The target was [ribosomal protein bS18]-alanine N-acetyltransferase from Gammaproteobacteria.

Target sequence: MSAVLKQPAVSLRPMDPSDLSAIMAIEHRAYDYPWSEGVFLDCLRVGYCCWVCTNGEAIVGYAVMSVGGGEAHLLNICVSPEFRRQGLGRRLLDHMLDLAQQHNSDMALLEVRASNLAAIGLYRSMGFNEVGLRMGYYPAPNGKEDAIILARSLML

Starting minibinder sequence: RLEQGEIYKANKIFRGRRFILLYRLDGSNLVINVFDTNKNVEKFVYPVPPDPDVEKFLLKAAEDFLQ

All structures and binding outcomes here were predicted by computation, with no experimental measurements behind them.

Introduced into the starting binder in the first step, E6->H, L22->K and R24->K were a large setback for predicted binding. In the parent, loop residue E6 formed a salt bridge with target R134. On strand 2, L22 packed against target M107 and V131, and R24 hydrogen-bonded to the V131 backbone. The variant could not be placed reliably on the target. Burying a lysine against nonpolar side chains was a plausible cost, though the mutations were not separated.

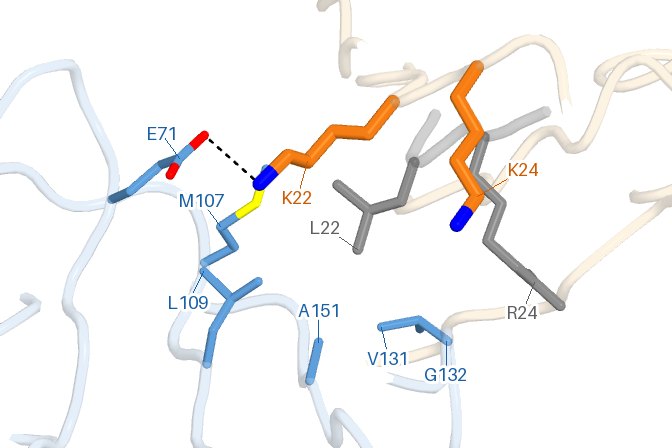
L22->K and R24->K near target M107, V131 and G132, with old side chains in gray, new ones in orange and target residues in blue. Here and below, any dashes link polar atoms that lie close in one sampled model; a bond that most other predictions lack is treated as absent in the text.

With E6->K and D36->E in place, the binder roughly matched the parent in predicted affinity, and the parent was retained. K6 gave up the salt bridge to target R134, while E36 on strand 3 only grazed target M155, much as D36 had. Binder N33 gained a hydrogen bond to the backbone of target E130. The salt bridge therefore seemed dispensable, or at least replaceable.

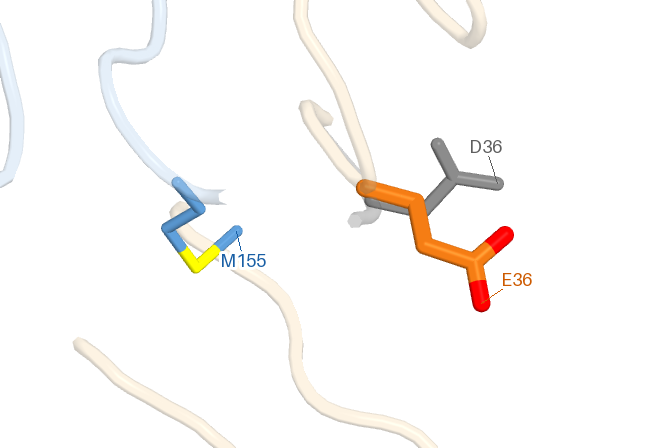
D36->E beside target M155.

Against the parent, the variant with E6->L and K9->T lost heavily on predicted affinity. K9, on strand 1, had paired with target D106 and lain against target E71 and M107. Threonine has neither the reach nor the charge for that role. No dependable complex emerged, but since position 6 had already tolerated a charge reversal, suspicion fell mainly on the loss of K9.

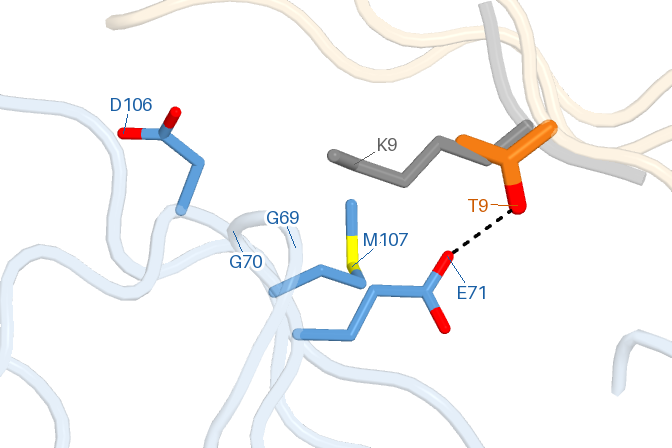
K9->T with target E71, D106 and M107.

The variant with N11->D and L22->F was predicted to engage the target less strongly than the parent did. N11, on strand 1, had hydrogen-bonded to target D106, and aspartate would bring a negative charge to that acid. Phenylalanine kept position 22 nonpolar but may have been too bulky against target M107 and V131. The binding mode was too uncertain to distinguish these explanations.

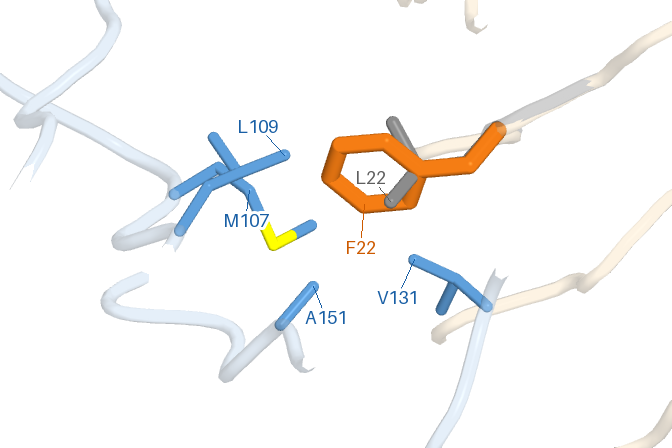
L22->F, laid onto the parent's pose, near target M107 and V131.

The next step combined R24->M, F35->M and V41->L, which the prediction indicated would compromise binding. Methionine could not reproduce the hydrogen bond from R24 to the target backbone. On strand 3, it also replaced the broad F35 ring that had covered target M107, V131 and S153, while leucine enlarged the strand 4 residue touching target N129. Without a trustworthy complex, the loss could not be assigned to any one site.

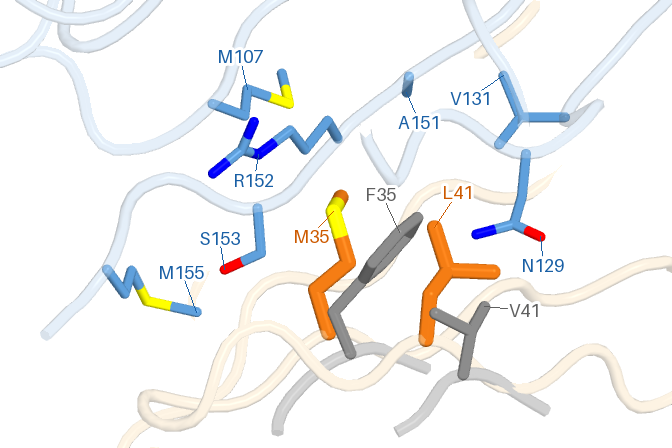
F35->M and V41->L with target M107, N129, V131 and S153.

Taken together, F19->M and R24->K appeared to disfavor predicted binding, and no clear placement on the target was found. F19, on strand 2, had made no steady target contact, so it may have mattered to the binder's own fold. Lysine preserved the charge at position 24 but lacked arginine's flat, branched tip, which may have better suited the backbone of target V131.

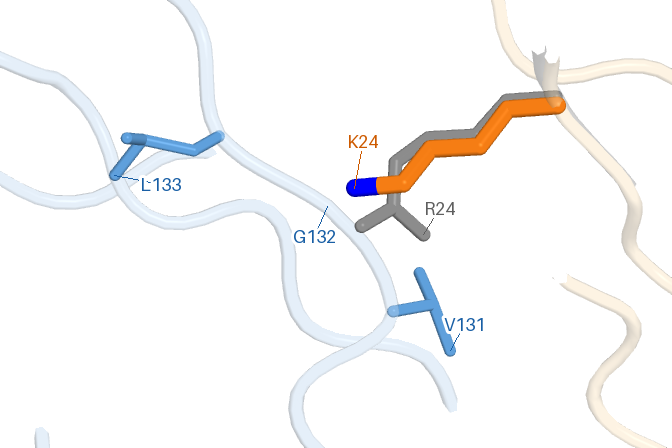
R24->K beside target V131 and G132.

Introduced together, K9->E and T37->N were a severe setback for predicted binding. Glutamate put a negative charge where K9 had sat between target E71 and D106, so attraction probably became repulsion. Asparagine also removed the methyl-bearing side chain of loop residue T37, which had rested on target M155. The new contacts could not be established.

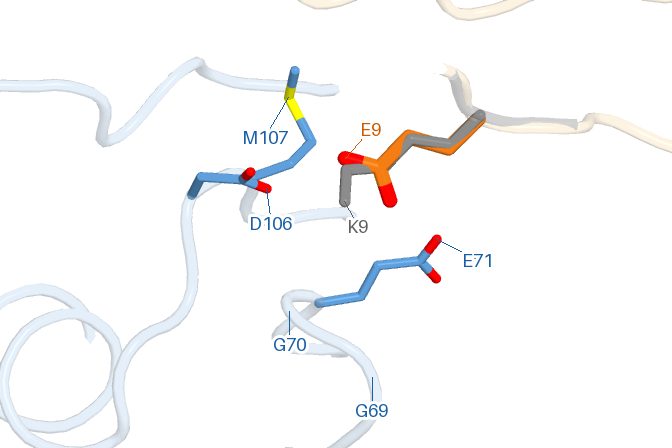
K9->E, laid onto the parent's pose, with target E71, D106 and M107.

With E6->K, I7->A and F35->Y in place, the binder fell far short of the parent in predicted affinity and had no well-defined bound position. E6->K had been tolerated earlier, which pointed toward the other mutations. Alanine removed most of the loop side chain that had packed on target V131 and I149, and tyrosine added a hydroxyl near the largely nonpolar surface under F35.

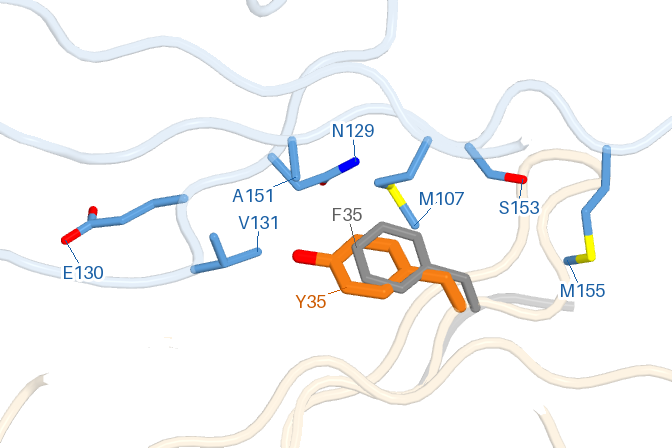
F35->Y, laid onto the parent's pose, near target M107, V131 and S153.

Against the parent, the variant with F19->I and D36->P lost by a wide margin on predicted affinity. Neither original residue had much contact with the target, and the variant gave no credible complex, so contacts did not explain the result. Proline lacks a backbone NH and may have disturbed strand 3 immediately beside F35.

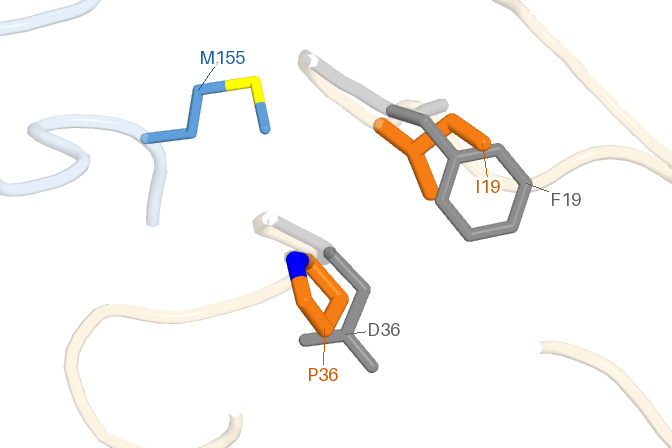
D36->P and F19->I near target M155.

The variant with L22->Q and F35->Y was predicted to engage the target far less strongly than the parent did. Both mutations added polar groups to residues that had shared target M107 and V131. No reliable arrangement was obtained, but the result fitted the idea that this patch favored hydrocarbon, because polar groups shed water at a cost when buried without partners.

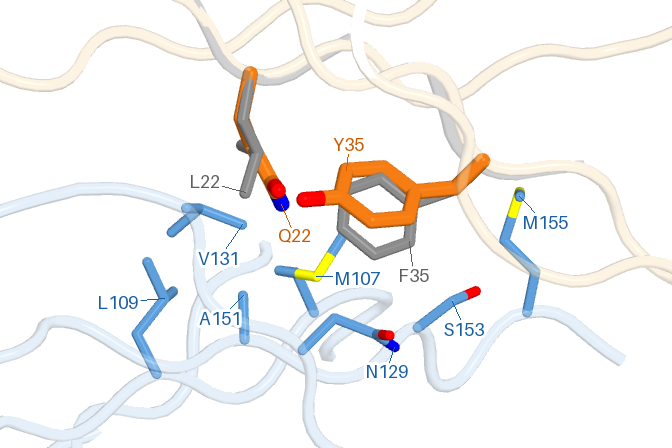
F35->Y and L22->Q, laid onto the parent's pose, with target M107, V131 and S153.

The next step made G5->Y and V41->A, which the prediction indicated would improve binding, and this variant became the parent. Loop residue G5 had brushed target R134, whereas Y5 held no steady contact in this model. A41 drew back from target N129. Elsewhere, binder K9 gained a salt bridge to target E71, so the benefit may have come from a small shift in how the binder sat.

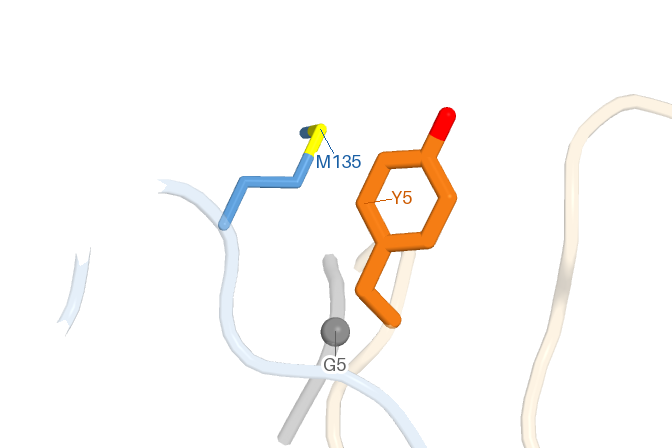
G5->Y near target M135.

Taken together, K9->R and N33->L appeared to disfavor predicted binding strongly, leaving the complex unresolved. K9 had bridged target E71 and D106, and N33 on strand 3 had lain against target V131. Arginine kept the positive charge, so charge alone did not secure the interface. Its larger tip may have fitted poorly, or leucine may have been the wrong shape at position 33.

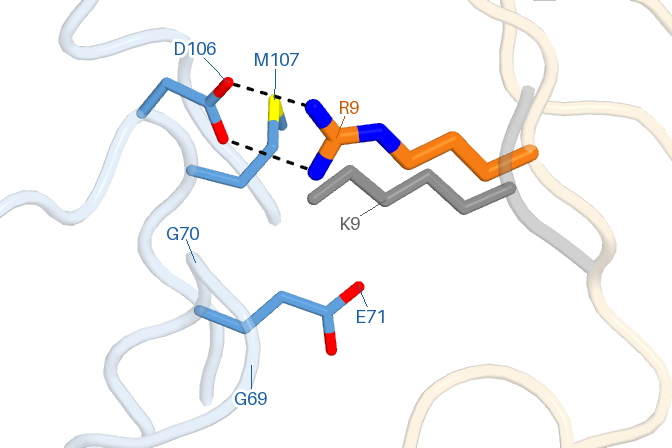
K9->R with target E71, D106 and M107.

Introduced into the parent, E6->G, R18->K and N33->I were a large improvement for predicted binding, and all were carried forward. E6 had already lost steady contact with the target, and G6 made none. On strand 2, K18 only skimmed target M155, where R18 had packed. I33 met target V131 as N33 had, but with a nonpolar, beta-branched side chain well suited to a strand. Binder F35 gained contact with target N129 and binder T37 with target L156, although K9 let go of target E71. Isoleucine offered an appealing explanation, but its contribution was not isolated.

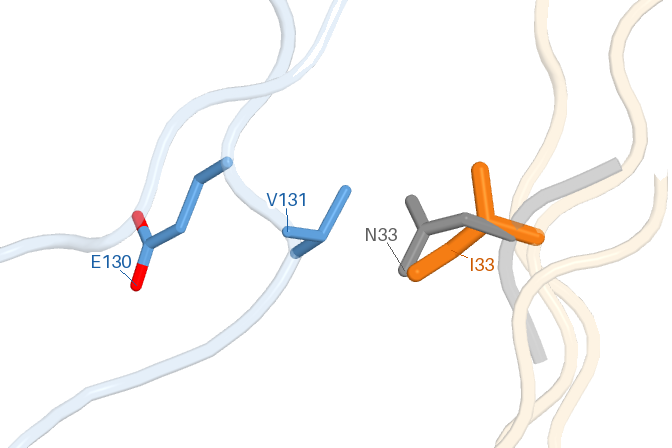
N33->I beside target E130 and V131.

With I7->V and N11->D in place, the binder greatly underperformed the new parent in predicted affinity. Valine, shorter by one carbon, scarcely reached target V131, where I7 had packed. D11 replaced the hydrogen bond to target D106 with a close approach of like charges. Both changes probably hurt, and new contacts from binder Y5 to target L109 and binder F35 to target R152 did not compensate.

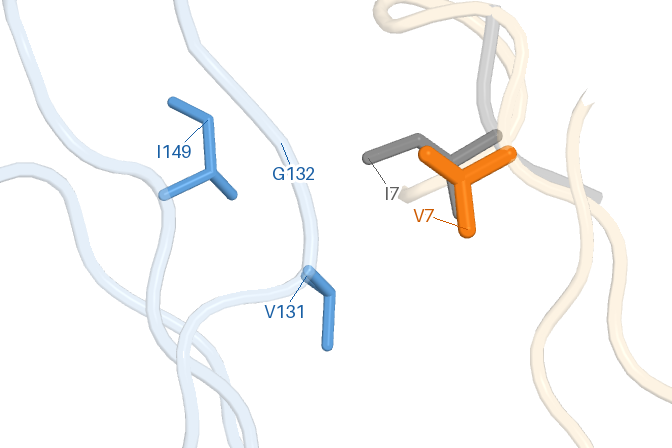
I7->V with target V131, G132 and I149.

Against the parent, the variant with R1->Y, I7->R and D36->Y lost badly on predicted affinity and could not be positioned with confidence. R1, in the opening loop, and D36 had been only marginally in touch with the target. The most direct change was at position 7, where a charged arginine replaced the isoleucine on target V131, making it the likeliest cause.

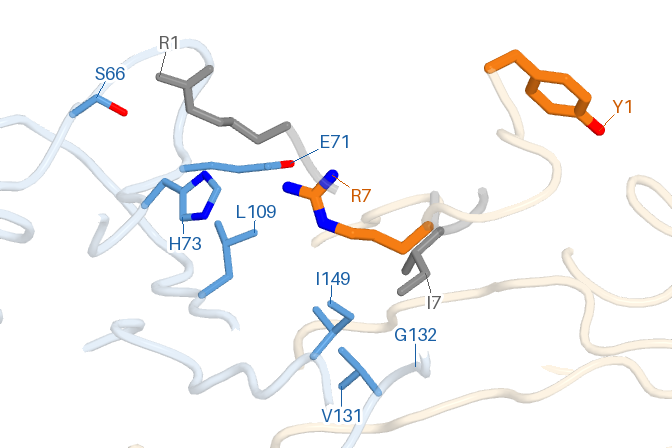
R1->Y and I7->R, laid onto the parent's pose, near target E71, H73, L109 and V131.

The variant with L2->F, I7->L and T37->A was predicted to engage the target less strongly than the parent did. Loop residue L2 had packed on target E71 and L109, with a hydrogen bond from its backbone to E71. F2 spread onto target M107 and A151 but lost that bond, and binder L22 lost contact with M107. L7 still met target V131, while A37 largely withdrew from target M155 and L156. The larger ring may have displaced useful contacts as it added its own.

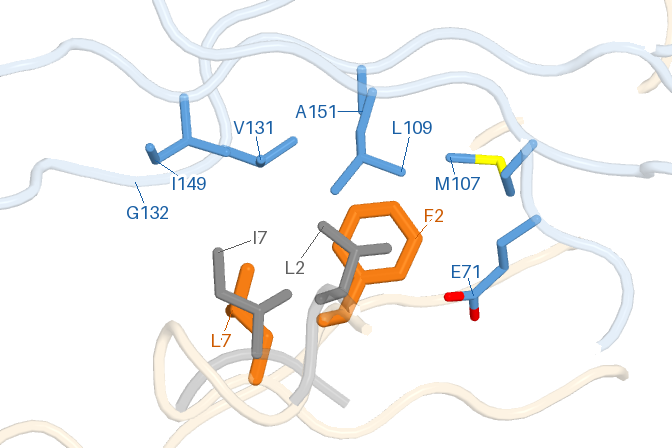
L2->F and I7->L with target E71, M107, L109, V131 and A151.

The next step paired F19->Y with K39->E, which the prediction indicated would seriously compromise binding. K39, on strand 4, had sat near the like charge of target R152, so glutamate might have seemed helpful. Yet no convincing complex formed in the model, and the old contacts did not explain why. F19 had only grazed target M155, so its replacement may have unsettled the binder itself.

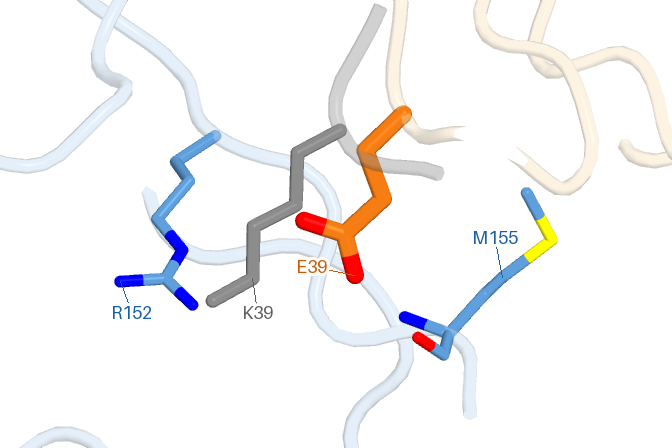
K39->E, laid onto the parent's pose, with target R152 and M155.

Taken together, L2->E and R24->F appeared to disfavor predicted binding sharply. Glutamate brought an acid to the site where L2 had packed on target E71 and L109. Phenylalanine could not supply the hydrogen bond from R24 to the backbone of target V131. Either change could have accounted for the loss, and the variant's placement remained uncertain.

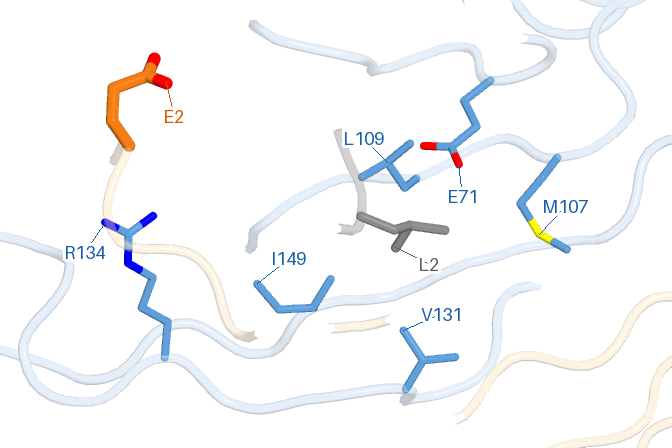
L2->E, laid onto the parent's pose, near target E71 and L109.

Introduced into the parent, A10->V and T37->A were an improvement for predicted binding, and both were kept. Position 10, on strand 1, had no steady target contact before or after. A37 loosened the packing on target M155 and L156, while binder K9 regained contact with target E71. Valine may have steadied the strand next to K9, though the contacts did not settle this. The gain also suggested that the earlier loss involving T37->A owed more to L2->F or I7->L.

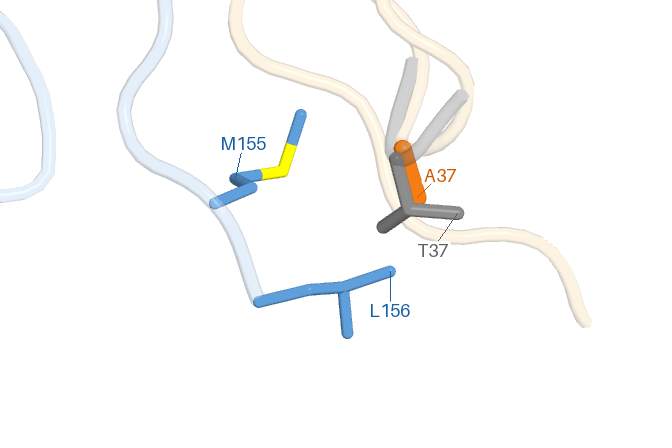
T37->A beside target M155 and L156.

That variant was the best design overall, carrying G5->Y, E6->G, A10->V, R18->K, N33->I, T37->A and V41->A. It was predicted to bind far better than the starting binder, with a confidently modelled interface.

Final sequence: RLEQYGIYKVNKIFRGRKFILLYRLDGSNLVIIVFDANKNAEKFVYPVPPDPDVEKFLLKAAEDFLQ

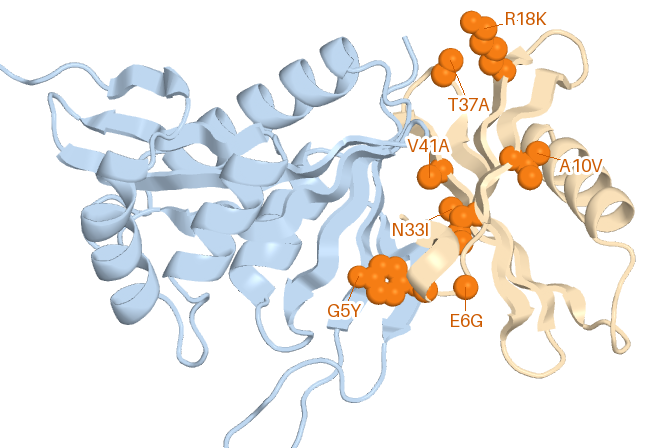
The whole final complex, with the target in pale blue, the binder in pale orange and side chains that differ from the start as orange spheres.

For this target, the predictions favored a nonpolar center over its strand residues M107 and V131, supplied by binder I7, I20, L22, I33 and F35. Binder L2 extended the packing to target E71 and L109. In the final model, binder Y5 lay against target E111, R134 and I149 and hydrogen-bonded to E111. Around that center, the predictions favored binder K9 and N11 facing target D106, and binder R24 reaching the backbone of target V131. Small residues were accommodated at binder positions 6, 37 and 41.

The predictions argued against acids at binder positions 2, 9 and 11, polar substitutions at 22 and 35, a shortened or charged side chain at 7, and proline at 36. Every variant that replaced binder K9, F19, L22, R24 or F35 fared worse, even with conservative replacements. Because mutations always came in combination, these preferences remained inferences about each position.